The target, a PIN domain-containing protein from Sulfolobaceae: MDNLLKFSGFNISSSGSTVDTLILLYPKLINLACLYIFNMFAVISPSAFGKLKEILGSNKNYKFVITTLGVSFAIKSGIDIDSALDRGVIVRAFSHKPPKVGNLPQYESEAIMVAFELNALLIAEDKDVINKAKELGVNAIPIEELLASS

The starting design, a 70-residue minibinder: VEVLILDRVLLIIFESEDEDEDGGGRRRKYRVVYFDVENKNYYAYEEFDNEEEIRLLKRYFKRFRFLFPN

Predicted structure:
């Protein structure tokens, strides 16, 4: 009972829509949809660190993630991540040594693999990063697409 | 060897001097690993060339919110 999500104006159509019926009859699916809305992770590729402030300010429903090799990349590149840490960005390493993805640097490969492991959105600027992530089944979008969808 | 602690994570910093650069000067190398005491795993092996980068890393580390695979 407490796991059932109620919608305003609730109507059941018996005309054979299996998607609507499954949502209403399967409280586990409704709970997963709620978790998806409020708990979806978005990994920020180091290629996107140039617009970190815009990304973090664009959508409050994501739990934004950066990687440990991403932090090292930011330090070596002179990119300031203080504001990301102030906003509570999550830091995560891949559970193993990241495999090299194509010809991508280890810090980009880690971002893709963390997104894969978390079943997360990957936000990137570099087309090669986006393309390789998509080849692995990771939902990857450019920064412009993220900002347009708000 | 320097160790910082945040929750279940150790930031372990190894200092060494490297003489491979023309033999004319000493260069400090800083090797860094993250260690998860619950999983007993090391992550994110990195090397830094200067102390300023390490000071910044230590300042950031104290503010991390870690997420672990298990």

The site spans a helical surface and a neighbouring strand of the target. Val71, Ile75, Ile81 and Leu85 form a hydrophobic patch there, bordered by Lys76, Asp82 and Asp86, while Val91 offers an exposed backbone edge. The binder meets these with its fourth strand, its helix and its C-terminal loop. All structures and outcomes here come from a computed model, so they are plausible predictions that no experiment has checked. Each mutant is made from the working design, the best binder so far.

What does Y34H/E46V/R63D do to the starting design?

It is predicted to diminish binding greatly, and the mutant cannot be placed reliably on the target. Binder Tyr34 rested on target Thr68, binder Glu46 paired with target Lys76, and binder Arg63 formed salt bridges with target Asp82 and Asp86. An aspartate facing those acids would probably be repelled, though any of the edits could contribute.

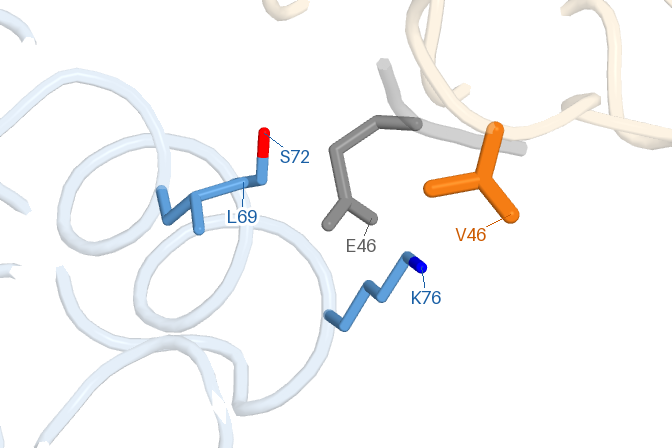
E46V laid onto the starting pose, with the old side chain gray, the new one orange, and target Leu69, Ser72 and Lys76 blue. Only one of the repeated predictions is pictured each time, with dashes for its possible hydrogen bonds; the text goes by what most predictions agree on, which may be fewer bonds.

How does N41R/E46A fare?

This pair is predicted to be helpful, and the mutant becomes the working design. On the binder's fourth strand, Arg41 hydrogen-bonds to the backbone of target Ser95, where asparagine had no lasting contact. Binder Ala46 gives up the salt bridge to target Lys76 and only grazes target Leu69 and Ser72. That bridge therefore seems dispensable, although neither edit can be credited alone.

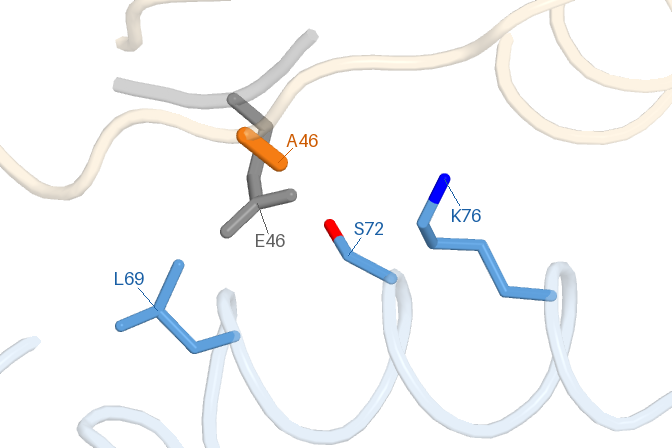
E46A beside target Leu69, Ser72 and Lys76.

What follows from G23K/Y45E?

The edits are predicted to be harmless, but bring no gain and are dropped. Binder loop position 23 has no stable contact either way, and position 45 only brushes target Leu69 as tyrosine or glutamate. Such peripheral positions plausibly have room for a new charge.

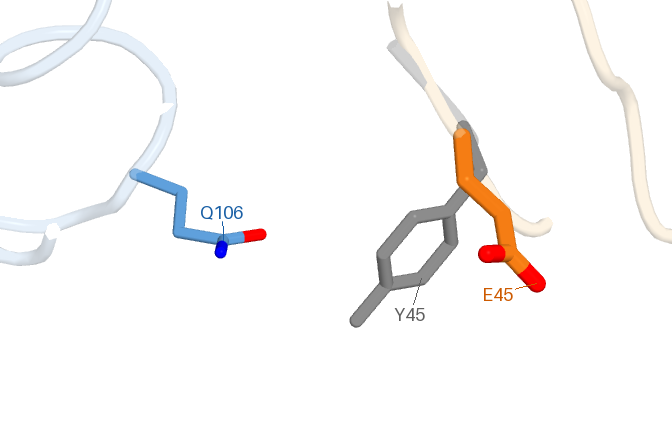
Y45E with target Gln106.

Does R31H/F35Y/F64M change anything?

Predicted binding stays about level, and the working design stands. Binder positions 31 and 35, on the third strand, do not engage the target. In the binder's terminal loop, Met64 keeps phenylalanine's contacts with target Val71 and Val91 but loses Leu85, suggesting that a flexible hydrophobic chain can replace the ring.

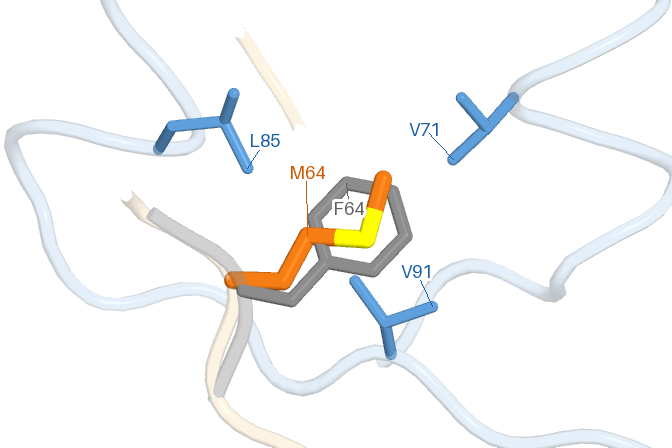
F64M among target Val71, Leu85 and Val91.

What is the effect of D22E/A46S/E53H/R63K?

The combination is predicted to be very harmful, leaving no dependable bound arrangement. Beforehand, binder Asp22 lay outside the interface, Ala46 was at its fringe, Glu53 leaned on target Ile75, and Arg63 paired with the target's aspartates. Most of these edits are chemically mild, and the contacts do not explain so large a loss.

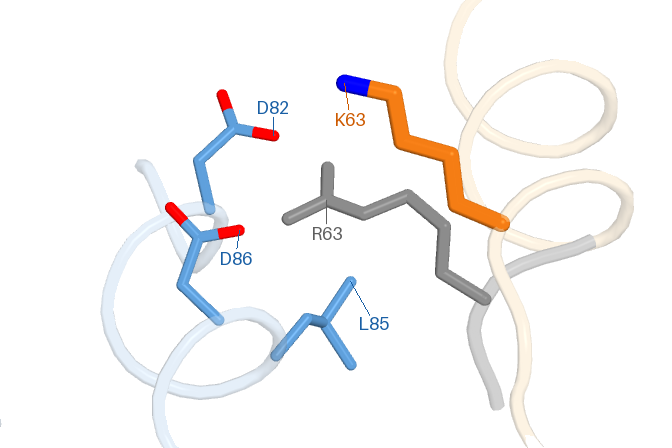
R63K superimposed on the earlier pose, near target Asp82, Leu85 and Asp86.

How does the binder respond to A44P/E47A/Y60F?

These edits are predicted to diminish binding sharply, and no trustworthy complex emerges. Binder Ala44 sat against target Leu69, and proline, lacking a backbone NH, may distort its strand. Binder Glu47 bonded to target Lys76 through its backbone, which alanine retains. Phenylalanine at binder position 60 lacks the hydroxyl that bonded to the backbone of target Ile81. Proline and the missing hydroxyl are both reasonable suspects.

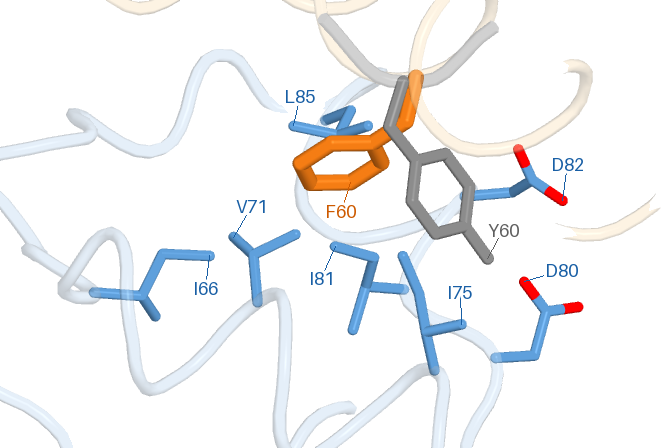
Y60F overlaid on the earlier pose, with target Ile75, Ile81, Asp82 and Leu85.

What about D22E/R65K?

The pair is predicted to be harmless and is not kept. Binder position 22 remains out of contact. Binder Lys65 loses arginine's hydrogen bond to the backbone of target Gly88 but preserves the main-chain pairing with target Val91, so the backbone may matter more here than the side chain.

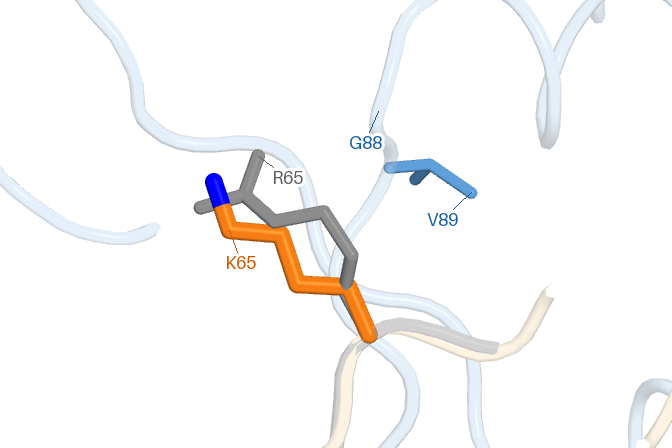
R65K next to target Gly88 and Val89.

Where does Y60G/R63A/P69T lead?

It is predicted to be severely harmful, with no credible placement on the target. The binder's helix loses the ring that covered target Ile75, Ile81 and Leu85, along with the charge that matched target Asp82 and Asp86. Glycine may also loosen the helix. These losses seem a sufficient cause, though binder Pro69, which lay against target Arg92 and Ser95, changes too.

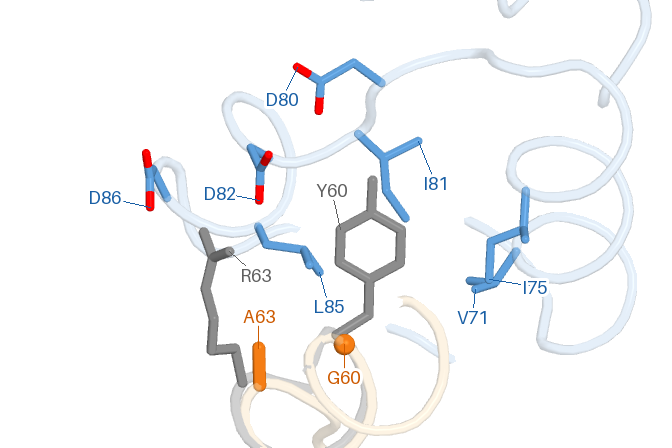
Y60G/R63A laid onto the earlier pose, facing target Ile75, Ile81, Asp82, Leu85 and Asp86.

What happens with I5Q/A46T/F64M/R65N?

This set is predicted to boost binding and is carried forward. Binder Thr46 settles against target Ser72 and hydrogen-bonds to target Lys76, which alanine's side chain cannot do. Binder Met64 still covers target Val71 and Val91, Asn65 keeps the bonds to target Gly88 and Val91, and Gln5 makes no lasting contact. Threonine is an appealing explanation, but its effect is not isolated.

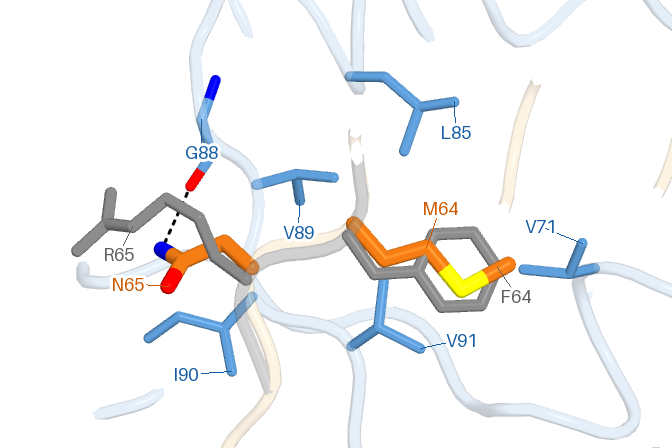
F64M/R65N with target Val71, Leu85, Gly88 and Val91.

How does R41Q/A44S/M64F/N65R compare?

It is predicted to be neutral, so the working design is unchanged. Binder Gln41 loses arginine's hydrogen bonds to target Ser95 and His96, while binder Ser44 gains one to target Thr68. Binder Phe64 regains target Leu85, and Arg65 touches target Gly88 without bonding to it. The gains and losses may cancel, or each may be small.

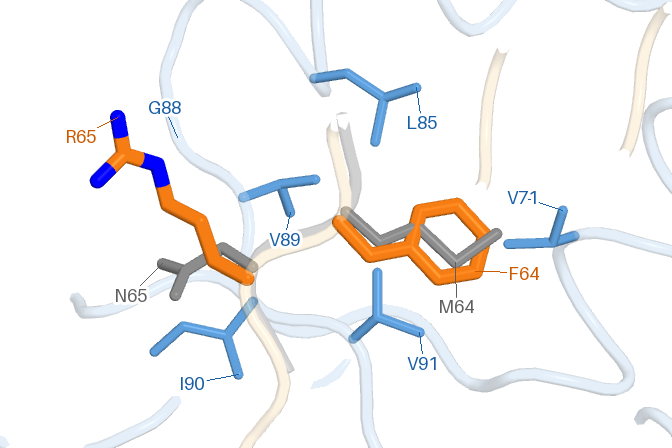
M64F/N65R with target Val71, Leu85, Gly88 and Val91.

What comes of Y43L/A44S/E53H?

The edits are predicted to be helpful and enter the working design. Binder Ser44 adds a hydrogen bond to target Thr68, and binder His53 lies against target Lys76 as well as Ile75. Binder Leu43 only skims target Ala93 and Phe94, whereas tyrosine sat firmly on Ala93 and Ser95, and binder Thr46 loses its bond to target Lys76. The new contacts may outweigh these losses, but the credit cannot be divided.

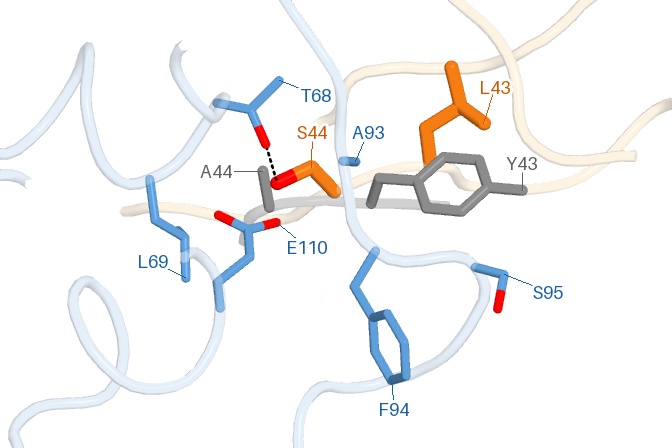
Y43L/A44S near target Thr68, Leu69, Ala93, Phe94 and Ser95.

Does V37T/R63K make a difference?

It is predicted to be harmless, and is not adopted. Binder position 37 is off the interface. Binder Lys63 loses arginine's bond to the backbone of target Asp82 but keeps the salt bridges to Asp82 and Asp86. Positive charge seems to be the main requirement, so R63K alone is unlikely to explain the result of D22E/A46S/E53H/R63K.

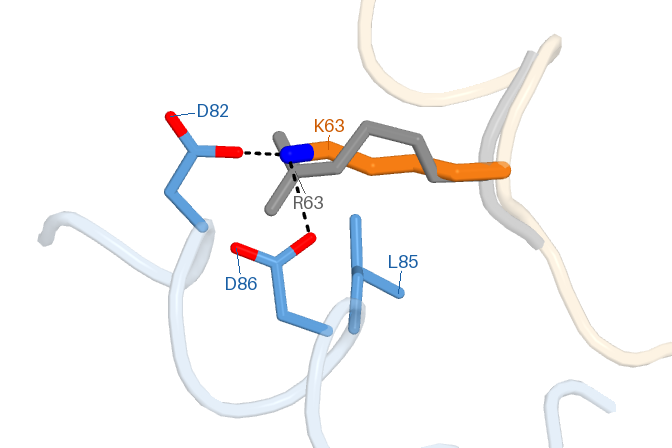
R63K facing target Asp82, Leu85 and Asp86.

What should be expected of L56I/L57M/L67R?

This mutant is predicted to diminish binding. In the binder's helix, Ile56 and Met57 stay on target Ile75. The larger change is in its terminal loop, where Leu67 nestled among target Phe41, Ile90, Arg92 and Leu118. Arginine retains only target Ile90 and the backbone bond to Val91, and brings its charge near the target's Lys63. Lost packing and repulsion are the likely costs.

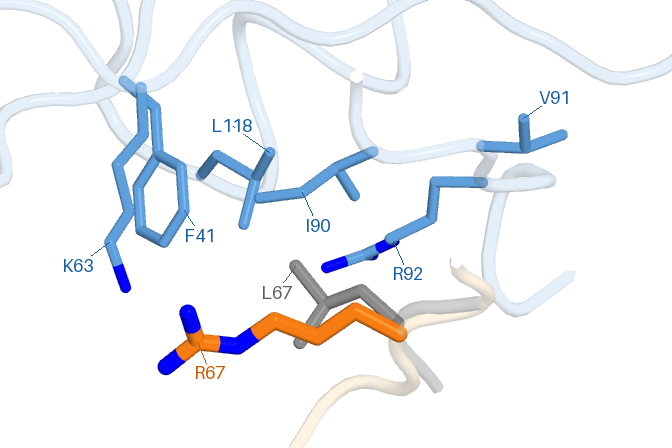
L67R among target Phe41, Lys63, Ile90, Arg92 and Leu118.

How does N50S/N65R/F68Y turn out?

Little change in binding is predicted, and the edits are left behind. Binder position 50 does not engage the target, and position 68 only grazes target Arg92 with either ring. Binder Arg65 trades the hydrogen bond to target Gly88 for simple contact, while its backbone again pairs with target Val91.

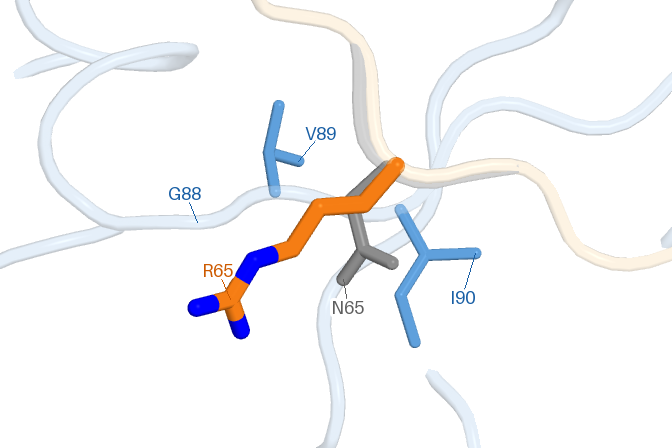
N65R beside target Gly88, Val89 and Ile90.

What does H53Y/Y60I do?

The pair is predicted to be strongly harmful. Binder Tyr53 keeps histidine's contacts with target Ile75 and Lys76. Binder Ile60, however, reaches only target Ile75 and Ile81, losing Asp82, Leu85 and the hydrogen bond to the Ile81 backbone. This points to position 60, where a shorter, purely hydrophobic side chain seems a poor substitute for tyrosine.

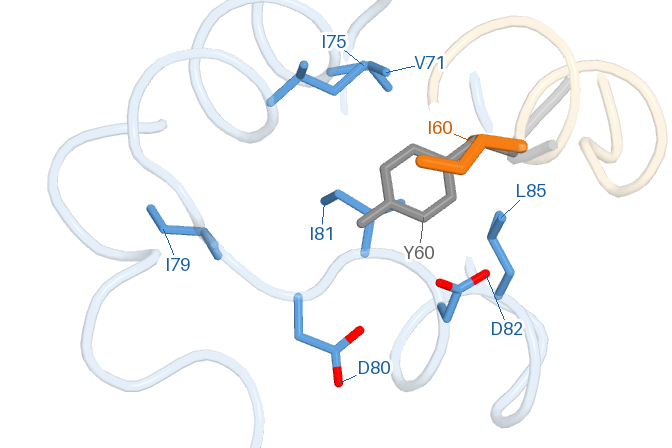
Y60I against target Ile75, Ile81, Asp82 and Leu85.

And R41K/L57M/F66A?

These edits are predicted to be harmful. Binder Lys41 remains marginal near target Ser95, and binder Met57 adds target Val71 to its contact with Ile75. Binder Ala66 scarcely reaches target Val91, which phenylalanine covered, and its loop neighbours lose their hold on target Gly88 and Phe41. The ring may help seat the loop, but L57M also appeared in an earlier unfavorable mutant and cannot be cleared.

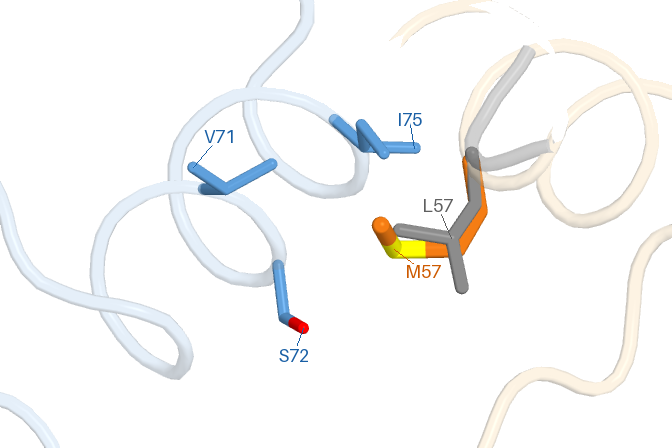
L57M, with the old binder laid onto the new pose, near target Val71, Ser72 and Ile75.

What results from L56F/F66L/F68D?

The set is predicted to diminish binding steeply, and the binder's position becomes uncertain. Binder Leu56 rested on target Ile75, Phe66 on target Val91, and Phe68 lightly on target Arg92. Crowding at the helix or an unsettled terminal loop is conceivable, but the old contacts cannot identify the cause.

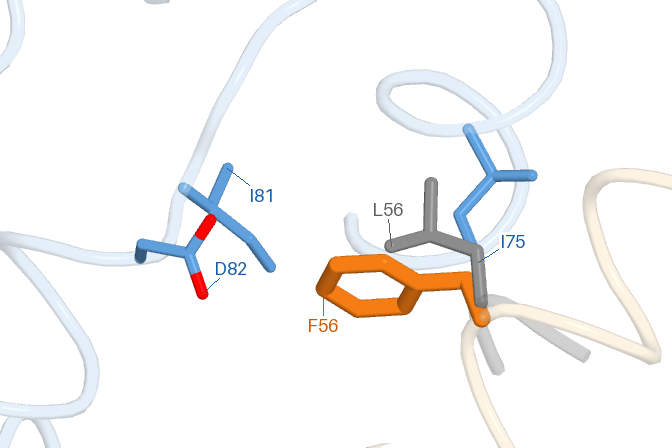
L56F superimposed on the earlier pose, with target Ile75, Ile81 and Asp82.

How does L56K/R63K affect the design?

It is predicted to be harmless, without displacing the working design. Binder Lys56 still lies on target Ile75, presumably using its hydrocarbon stem as leucine used its branches. Binder Lys63 again maintains the salt bridges to target Asp82 and Asp86.

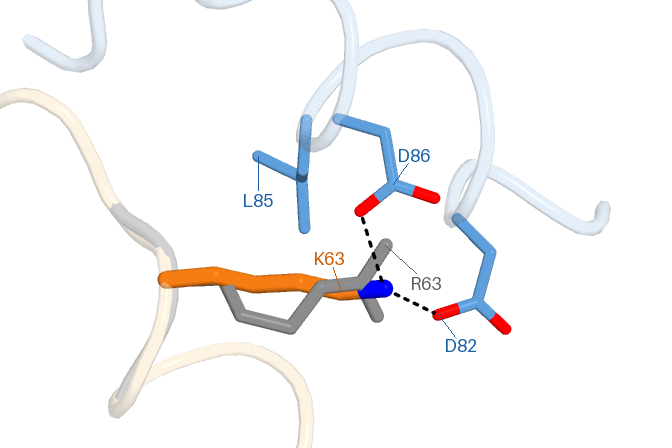
R63K alongside target Asp82, Leu85 and Asp86.

The best design overall carries I5Q/N41R/Y43L/A44S/E46T/E53H/F64M/R65N. It is predicted to bind far better than the start, and its interface is modelled with confidence.

Its sequence: VEVLQLDRVLLIIFESEDEDEDGGGRRRKYRVVYFDVENKRYLSYTEFDNEEHIRLLKRYFKRMNFLFPN

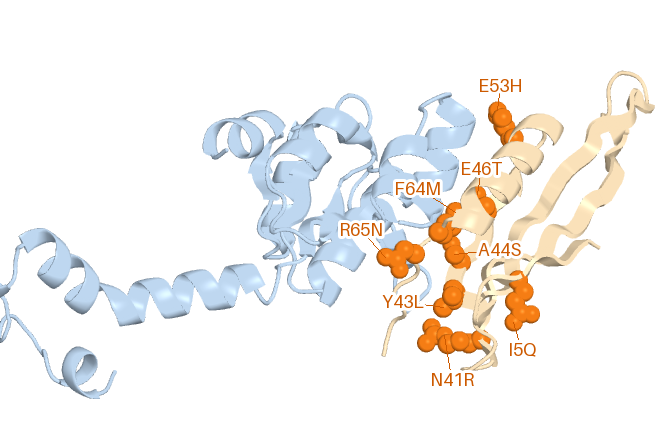
The whole final complex, with the target pale blue, the binder pale orange and the side chains that differ from the start as orange spheres.

The predictions favor a binder helix that covers the target's hydrophobic patch and matches its acidic border. Binder Tyr60 supplies both a broad ring and a hydrogen bond to the backbone of target Ile81. Arginine or lysine at binder position 63 pairs with target Asp82 and Asp86, supported by binder Arg59, while binder Phe48, His53, Leu56 and Leu57 surround target Ile75.

Along the target's strand, they favor backbone pairing from binder positions 65 and 67 to target Val91, with methionine or phenylalanine at 64, phenylalanine at 66 and leucine at 67. Binder position 65 accepts asparagine, arginine or lysine. On the binder's fourth strand, the small hydroxyl-bearing Ser44 and Thr46 suit target Thr68 and Ser72, although each arrived with other edits.

The changes to avoid, all judged from combinations, are replacing binder Tyr60, removing the positive charge at 63, introducing one at 67, shrinking Phe66 and putting proline in the fourth strand.